Reading a binder interface one step at a time

The target is a cyclic nucleotide-binding domain-containing protein from Chloroflexota, and the binder is a small designed protein.

Target sequence: MSNQVRVFESSTDGENIAAGHVIFSQGDHGDKMYAVQSGEVDILFNGKVVETVGEGGIFGEMAIIDEAPRSAGAVARTDCKIVPVDQKRFLYMVQNTPFFAISVMRVISQRVRKLDRLSYESEQK

Starting binder sequence: MMSEEEYEEISEYFKEIVKEATPKEKKYIKKFLETLLSLLEGEDDEPSMLFKKILEEALKKMQ

Modelled complex:
């Protein structure tokens, strides 16, 4: 299964974000995840870019499962177009495309593993 | 409408993710599954009911 999420290809409510714009910071309060329709978004943990999310990818996914502060920051690397997804929209999408839930769960799993390792390394310094 | 084949395929993907998860990942996977069940609460159409069954089975395997 591709880690790209194709359900957003035809969305008309994408938000244009200029390169360099901070979408959210680590530690912020947030209730949405985002899908990238075009461009690239950098994911930052403790000031360092740890992943770049391109077209078809998602970020901010932890907001769907809890109310904890953002575990990482997100900054537009290029001019990009992103689609906001709150819990209501997430439910709608899963009901119409159940594989979307699989895609989100895979992203959660991969990023938890990555951030856990990076947090351990940060504590050792 | 989700077919029996699609239902089983989705179920196998959830099982695979659970099988490969570290203990810390399982904490968040459990939370994800519980959140989905909560959001689907009160959704009684057949696709939603089938999906809730998949989620419940996945939670049982995380015991």

Every structure and every binding outcome described here was estimated by computation from predicted interfaces, and none has been measured in the laboratory.

The first step joined two changes, I29L/F51M, in helices 2 and 3 of the binder. Scored against the target, this variant showed a predicted gain in affinity. Binder Ile29 had rested against target Met105, and Leu29 reached Ile108 as well. Binder Phe51 had touched target Val94 and Ala101, while Met51 touched Val94 and Pro98. Binder Leu33 also came into contact with Met105. The extra greasy contact from helix 2 may have helped, but the two changes were never separated. Both were carried into the working design.

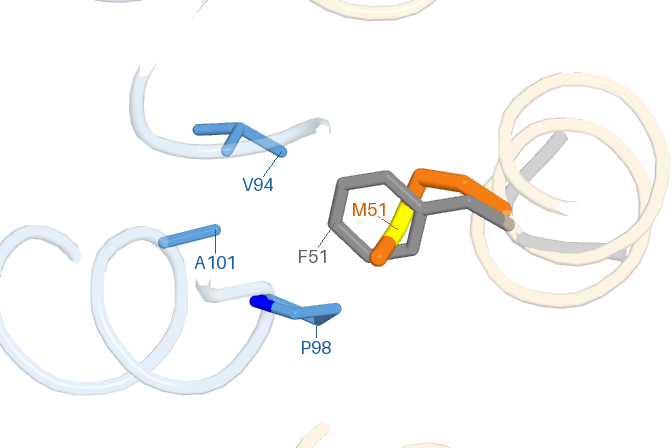
Close-up of F51M, with the old side chain in gray, the new one in orange, and target residues Val94, Pro98 and Ala101 in blue. Each close-up shows one of several predicted models, with close polar atoms joined by dashes; the text follows the consensus of the predictions, so the two can differ.

Next came L29I/L40S, both in helix 2. Predicted target affinity, set against the working design, was far lower. Ile29 kept target Met105 but gave up Ile108. Binder Leu40 had sat against target Leu91, and Ser40 made only marginal contact there. Binder Glu43, in the loop that follows, lost its hydrogen bond to Gln95. A likely factor is that serine is small and polar, a poor partner for a leucine. Neither change was kept.

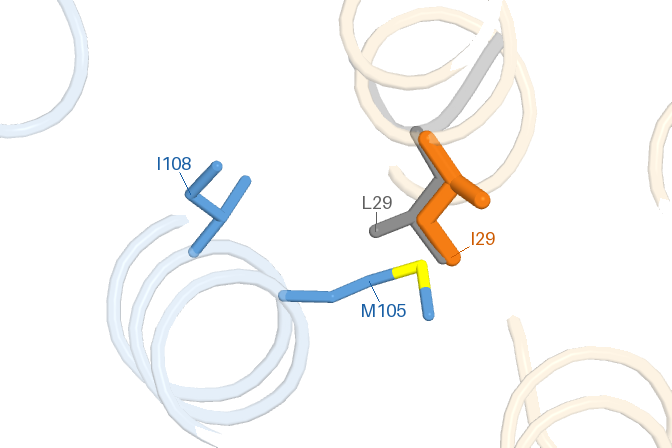
Close-up of L29I, with target residues Met105 and Ile108.

The third step tried F32Y/L33Y, neighbors in helix 2. The expected effect on affinity was strongly detrimental. Binder Phe32 had been surrounded by target Ile65, Phe90, Ala101, Val104, Met105 and Ile108. Tyr32 kept only Ile65 and Ile108 of these, and added Met62 and Val112. Tyr33 exchanged Leu33's contact with Met105 for a hydrogen bond to Ser109. The whole binder shifted, and in helix 1 Ile10 lost target Pro98 and Phe99. Perhaps the added hydroxyls suited this greasy region badly. The working design stayed as it was.

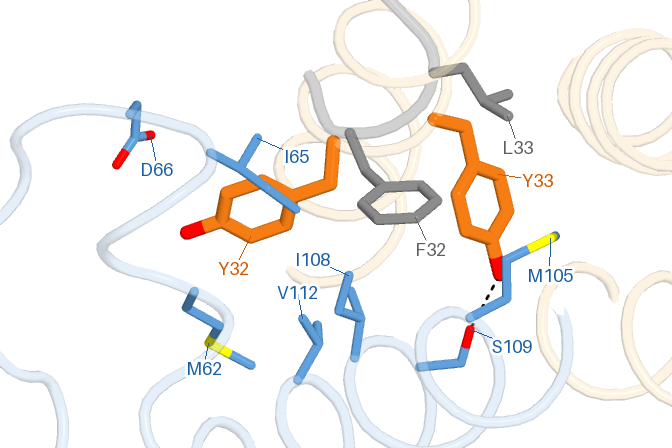
Close-up of F32Y and L33Y, with target residues Met62, Ile65, Asp66, Met105, Ile108, Ser109 and Val112.

The following step paired E20Y, in helix 1, with E25H, in helix 2. The E20Y/E25H combination was predicted to compromise affinity for the target severely. Binder Glu25 had made a hydrogen bond to target Ser109, a salt bridge to Arg113, and contact with Val112. Glu20 had come only loosely near Arg113. In the variant, neither new side chain could be placed with confidence, so its contacts cannot be read. One inference is that histidine, which is mostly neutral near physiological pH, replaced glutamate's charge poorly beside an arginine. Both changes were dropped.

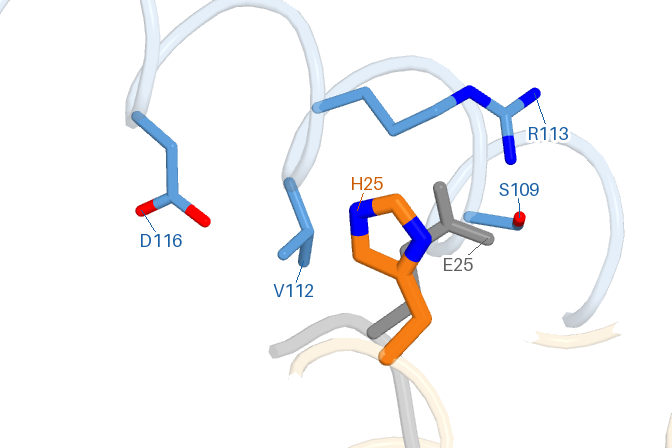
Close-up of E25H, with target residues Ser109, Val112, Arg113 and Asp116.

Step five returned to helix 2 with L29S/F32N. Its predicted status: affinity greatly diminished versus the working design. Binder Leu29 had covered target Met105 and Ile108, and Phe32 had its six greasy neighbors, Ile65, Phe90, Ala101, Val104, Met105 and Ile108. The model gave no trustworthy placement for either Ser29 or Asn32. Swapping two greasy side chains for smaller polar ones probably cost the helix much of its hold, though the pair cannot be split. The working design was unchanged.

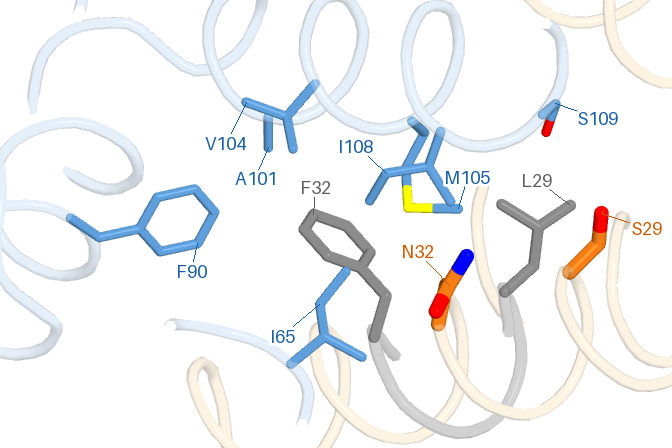
Close-up of F32N and L29S, with target residues Ile65, Phe90, Ala101, Val104, Met105, Ile108 and Ser109.

The sixth step combined Y13E, in helix 1, with P47V, at helix 3. With Y13E/P47V in place, this binder was expected to bind the target more tightly. Tyr13 had lain against target Phe99 and Ile102. Glu13 kept Ile102, let go of Phe99, and formed a salt bridge with Arg106. Val47 settled against target Gln95, which Pro47 had only grazed, while binder Met51 lost Pro98. A negative charge facing Arg106 is a reasonable explanation, but P47V may share the credit. Both changes joined the working design.

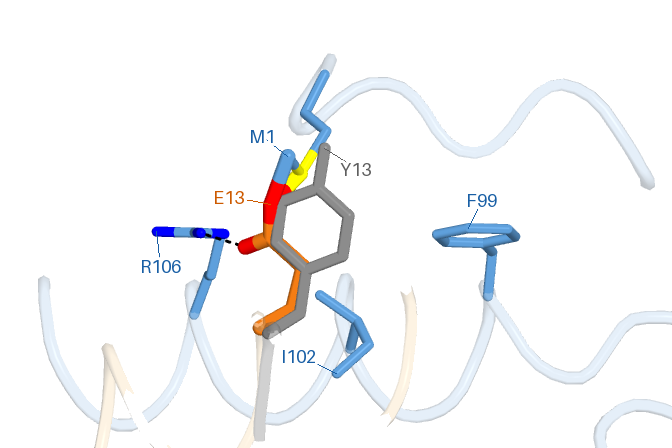
Close-up of Y13E, with target residues Met1, Phe99, Ile102 and Arg106.

Then came I10A/E13R, both in helix 1. Scored against the target, the variant showed a large predicted loss in affinity. Binder Ile10 had filled space against target Pro98, Phe99 and Ile102, and Ala10 kept only faint contact with the last two. Arg13 still touched Ile102, but now held a positive charge close to Arg106, where Glu13 had made a salt bridge. Lost bulk and like charges side by side both look unfavorable, and the step doesn't say which mattered more. Neither change was adopted.

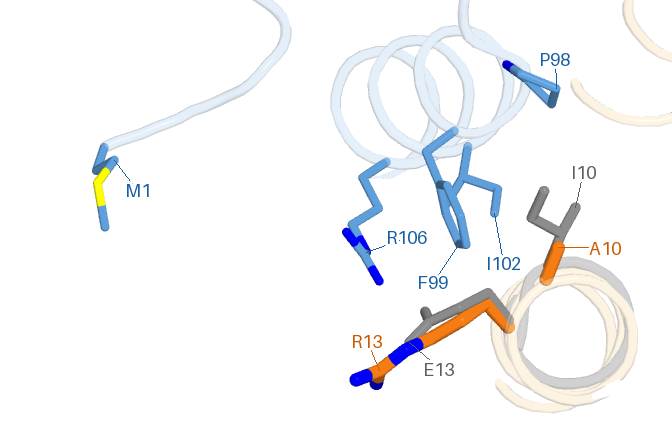
Close-up of E13R and I10A, with target residues Met1, Pro98, Phe99, Ile102 and Arg106.

The eighth step tested V18A, in helix 1, with E25D, in helix 2. Predicted target affinity relative to the working design was lower. Asp25 kept the hydrogen bond to target Ser109 and the salt bridge to Arg113, along with contact to Val112, but its broader contact with Ser109 and Arg113 was gone. Val18 had brushed Met105, and Ala18 had no steady partner. Elsewhere, binder Phe14 gained Ala101, and the backbone of Glu20 gained a hydrogen bond to Arg113. Aspartate's shorter side chain may explain part of the drop. The working design stood.

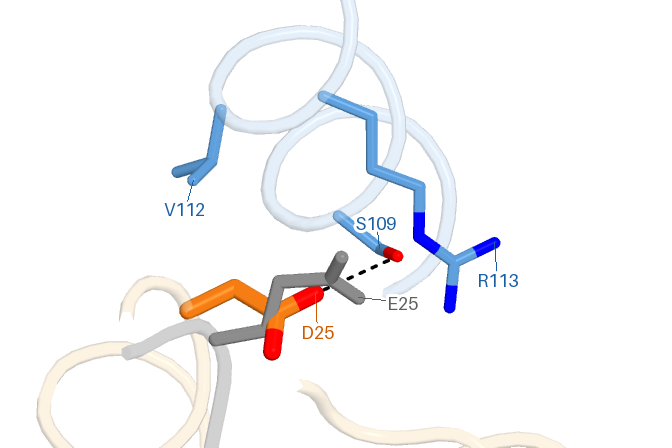
Close-up of E25D, with target residues Ser109, Val112 and Arg113.

After that, E6I in helix 1 was joined with L40S in helix 2. The predicted effect on affinity was heavily detrimental. Glu6 had lightly touched target Pro98, and Ile6 lightly touched Phe99 instead, a small difference. Ser40 again held target Leu91 only weakly. Around it, binder Glu43 lost contact with Leu91 and Val47 lost Gln95, although Met51 regained Pro98. As before, a small polar side chain seems a weak match for Leu91. Neither change was taken forward.

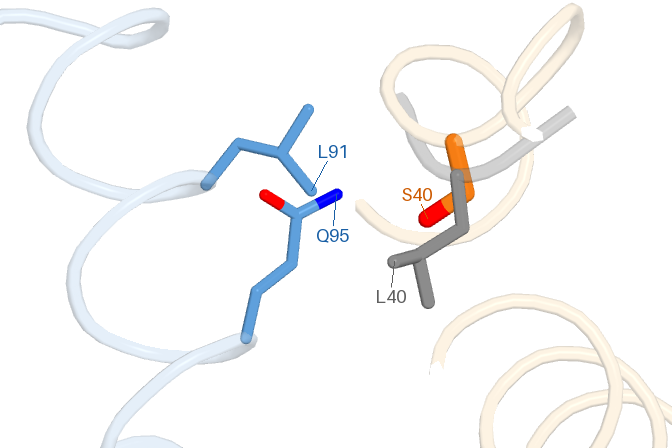
Close-up of L40S, with target residues Leu91 and Gln95.

Step ten set E9A, in helix 1, beside L29F, in helix 2. The E9A/L29F pair was predicted to spare affinity for the target. Binder Glu9 had rested on target Phe99, and Ala9 hardly reached it. Phe29 kept Met105 and Ile108 and added Ser109. Phe14 also gained Ala101, and the Glu20 backbone gained a hydrogen bond to Arg113. Phenylalanine is large and greasy like leucine, which may be why the site accepted it. With no predicted advantage, the working design was left alone.

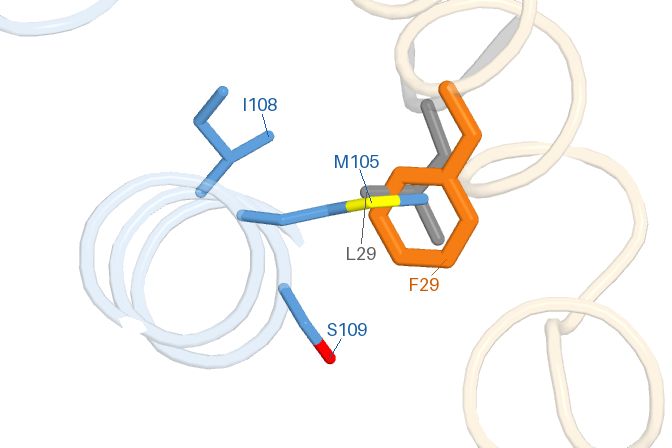
Close-up of L29F, with target residues Met105, Ile108 and Ser109.

The eleventh step placed E9I/F14R in helix 1. Its predicted status: affinity sharply diminished versus the working design. Binder Phe14 had been lodged against target Ile102 and Met105, and Glu9 against Phe99. Neither replacement had a reliable modelled position, so no new contacts can be claimed. The likelier culprit is a charged arginine where a greasy ring had been, though E9I was never tried apart from it. Both changes were set aside.

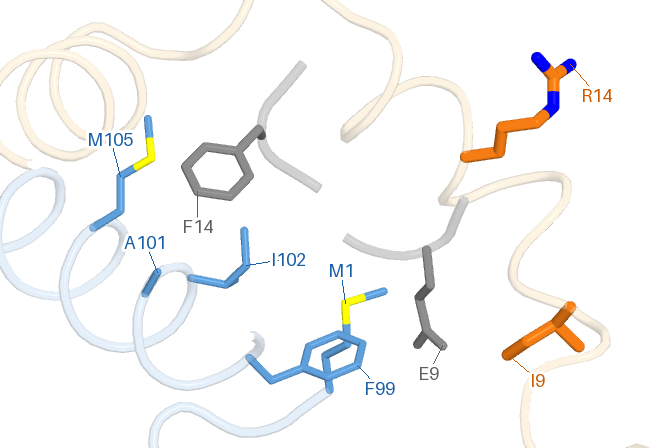
Close-up of F14R and E9I, with the variant laid onto the earlier design's pose and target residues Met1, Phe99, Ala101, Ile102 and Met105.

Step twelve took E13W, in helix 1, with E43I, in the loop after helix 2. Following E13W/E43I, the binder was expected to bind the target far less tightly. Trp13 lay against target Ile102 and Arg106, but the salt bridge to Arg106 was gone. Glu43 had touched Leu91 and hydrogen-bonded to Gln95, while Ile43 made only passing contact with either. Binder Ile17 also lost Arg106. Both changes removed a charged group that had a polar partner, which plausibly hurt. The working design did not move.

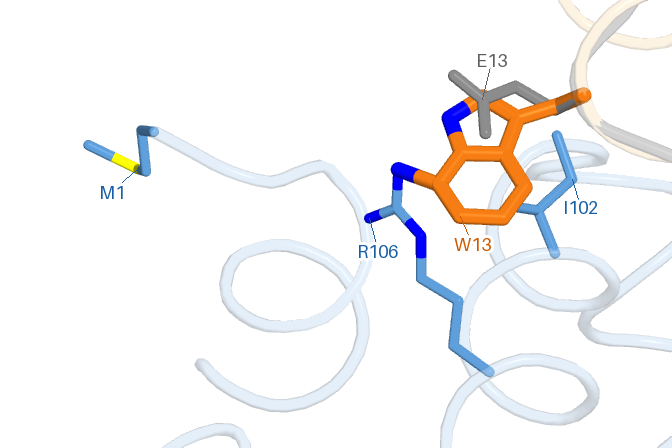
Close-up of E13W, with target residues Met1, Ile102 and Arg106.

Next, M2P near the start of the chain was combined with L39I in helix 2. Scored against the target, the variant showed a predicted loss in affinity. Pro2 still met target Pro98, as Met2 had. Leu39 had touched Gln87, Phe90 and Leu91, and Ile39 lost Phe90. Meanwhile Phe14 gained Ala101 and Met51 gained Pro98. The missing Phe90 contact could account for the drop, but the gains elsewhere leave that uncertain. The changes were not kept.

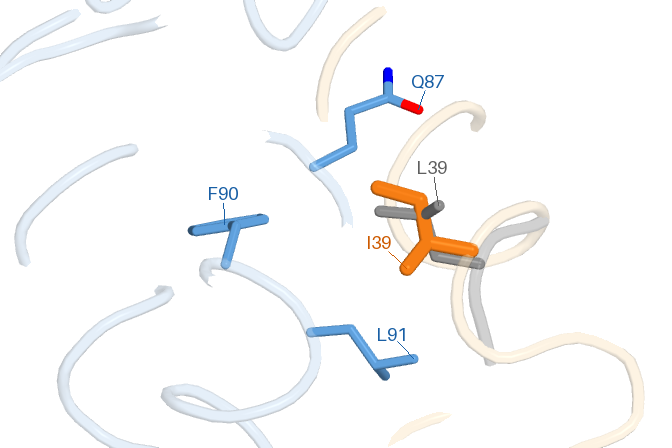
Close-up of L39I, with target residues Gln87, Phe90 and Leu91.

The fourteenth step brought in E9R, in helix 1, and K31L, in helix 2. Predicted target affinity for E9R/K31L was similar to that of the working design. Arg9 stayed against target Phe99, just as Glu9 had. Lys31 had touched Ile65 and formed a salt bridge with Asp66. Leu31 kept Ile65 and lost the salt bridge, and binder Leu29 lost Ile108. Perhaps the retained greasy contact made up for the lost charge pair. The working design was retained.

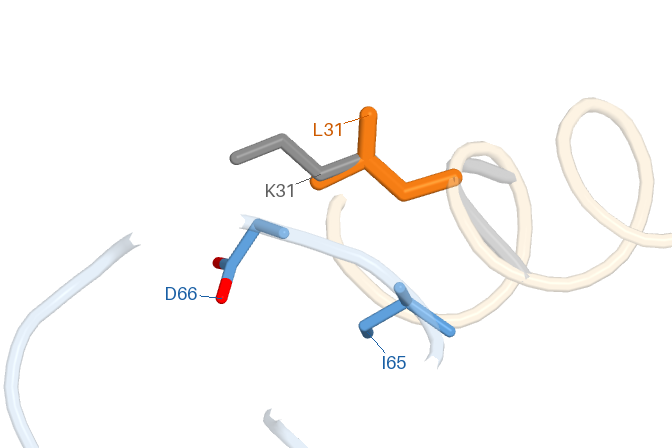
Close-up of K31L, with target residues Ile65 and Asp66.

Step fifteen tried M2L with L40A. The predicted effect on affinity was strongly detrimental. Leu2 found no steady partner on the target, where Met2 had met Pro98. Ala40 only skimmed target Leu91, and binder Glu43 lost its own contact with that residue, though Met51 regained Pro98. Alanine is greasy but small, so too little bulk at Leu91 is a fair inference, with M2L a possible contributor. Neither change went forward.

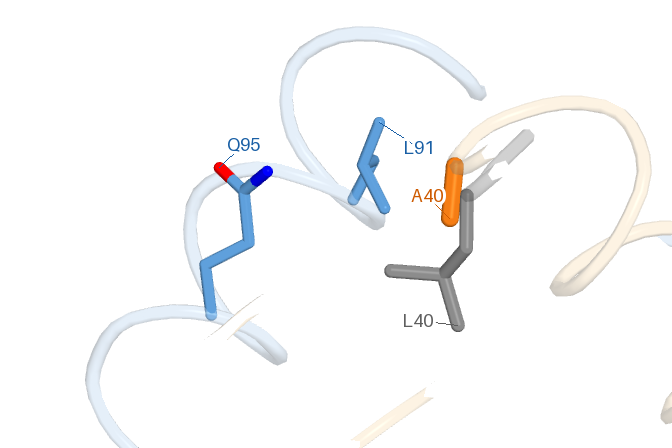
Close-up of L40A, with target residues Leu91 and Gln95.

Step sixteen returned to helix 1 with I10N/F14Y. The pair was predicted to compromise affinity for the target badly. Asn10 kept target Phe99 but lost Pro98 and Ile102. Tyr14 held on to both of Phe14's partners, Ile102 and Met105. The side chain of binder Thr35 gained a hydrogen bond to the backbone of Ile65. A polar asparagine in greasy surroundings may be the main cost, but the tyrosine's added hydroxyl cannot be ruled out. The working design remained in place.

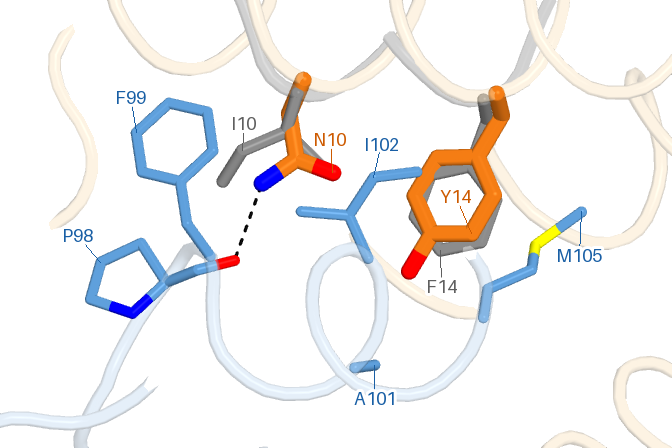
Close-up of F14Y and I10N, with target residues Pro98, Phe99, Ala101, Ile102 and Met105.

Step seventeen matched E13D, in helix 1, with F32V, in helix 2. Its predicted status: affinity far below the working design. Asp13 kept both Ile102 and the salt bridge to Arg106. Val32, by contrast, held only Ile65 and Met105 of Phe32's six partners. Nearby, binder Tyr28 and Lys31 lost Ile65, and Leu36 lost Val94. Valine is greasy but much smaller than phenylalanine, which fits the thinner contact. Both changes were declined.

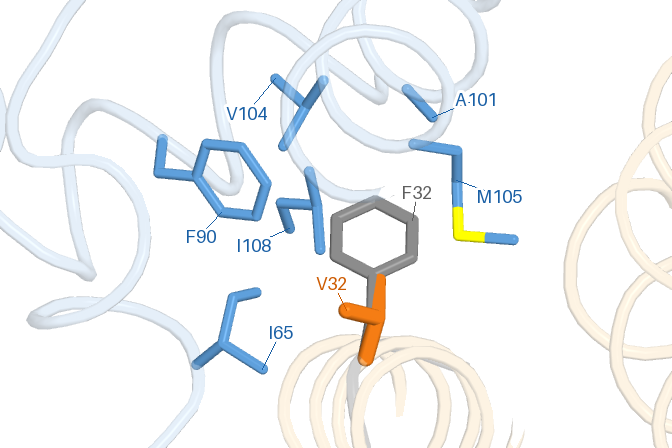
Close-up of F32V, with target residues Ile65, Phe90, Ala101, Val104, Met105 and Ile108.

Step eighteen joined E13Q with L40A. Following E13Q/L40A, the binder was expected to bind the target much less tightly. Gln13 still touched target Ile102, but met Arg106 through a hydrogen bond instead of a salt bridge. Ala40 once more had only slight contact with Leu91, and Glu43 lost its hydrogen bond to Gln95. The loss of charge and the loss of bulk are both plausible causes. The working design was kept.

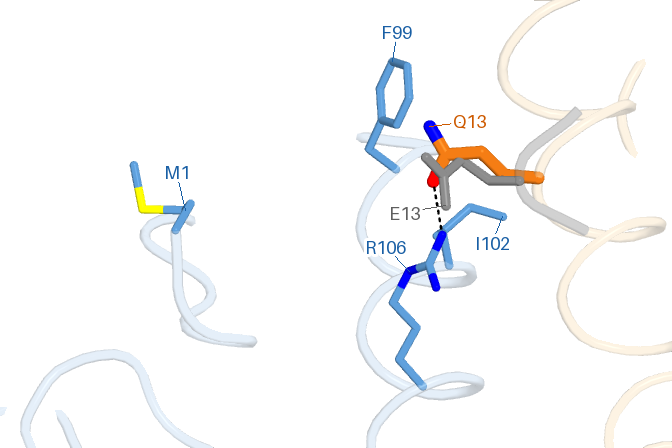
Close-up of E13Q, with target residues Met1, Phe99, Ile102 and Arg106.

That was the last step. The overall best was the working design from step six, carrying I29L, F51M, Y13E and P47V, and its predicted affinity was far better than the starting design's.

Final binder sequence: MMSEEEYEEISEEFKEIVKEATPKEKKYLKKFLETLLSLLEGEDDEVSMLMKKILEEALKKMQ

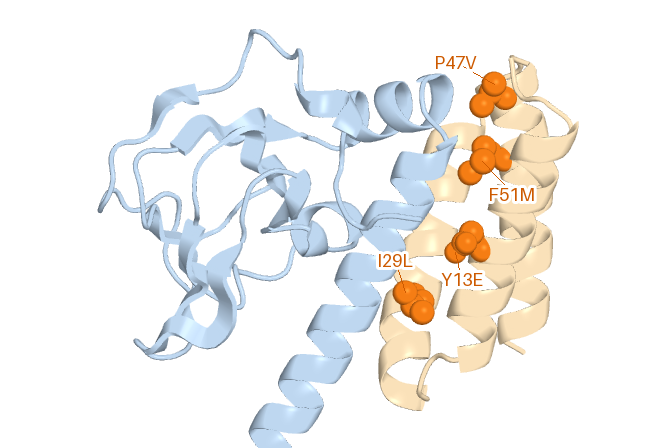
The whole final complex, with the target in pale blue, the binder in pale orange, and the side chains that differ from the start as orange spheres.

So what does this target want from a binder? The predictions favor a broad greasy face from helix 2. At its center is position 32, where phenylalanine meets target Ile65, Phe90, Ala101, Val104, Met105 and Ile108. Tyrosine, asparagine and valine there all came with large predicted losses, though always beside another change. Position 29 appears to want a sizeable greasy side chain, and leucine and phenylalanine both served. At position 40, leucine against target Leu91 looks important: serine and alanine, twice each and with four different partners, all fared far worse.

In helix 1, the predictions favor keeping Ile10 and Phe14 greasy and full-sized, near target Pro98, Phe99, Ile102 and Met105. Charge matters at two places. Glutamate at 25 faces target Arg113 and Ser109, and both replacements tried there lost ground. Glutamate at 13 faces Arg106. Arginine, tryptophan and glutamine there all accompanied large losses, and so did aspartate, which kept the salt bridge but came with F32V. None of these was tested alone.

Some positions look more forgiving. Position 9 accepted alanine or arginine, and Lys31 could become leucine, with little predicted change in either pairing. Tyr28, Lys24 and Leu36 also touch the target but were never varied, so their importance remains open. On this evidence, the things to avoid are small or polar side chains in the greasy center, and positive charge beside Arg106.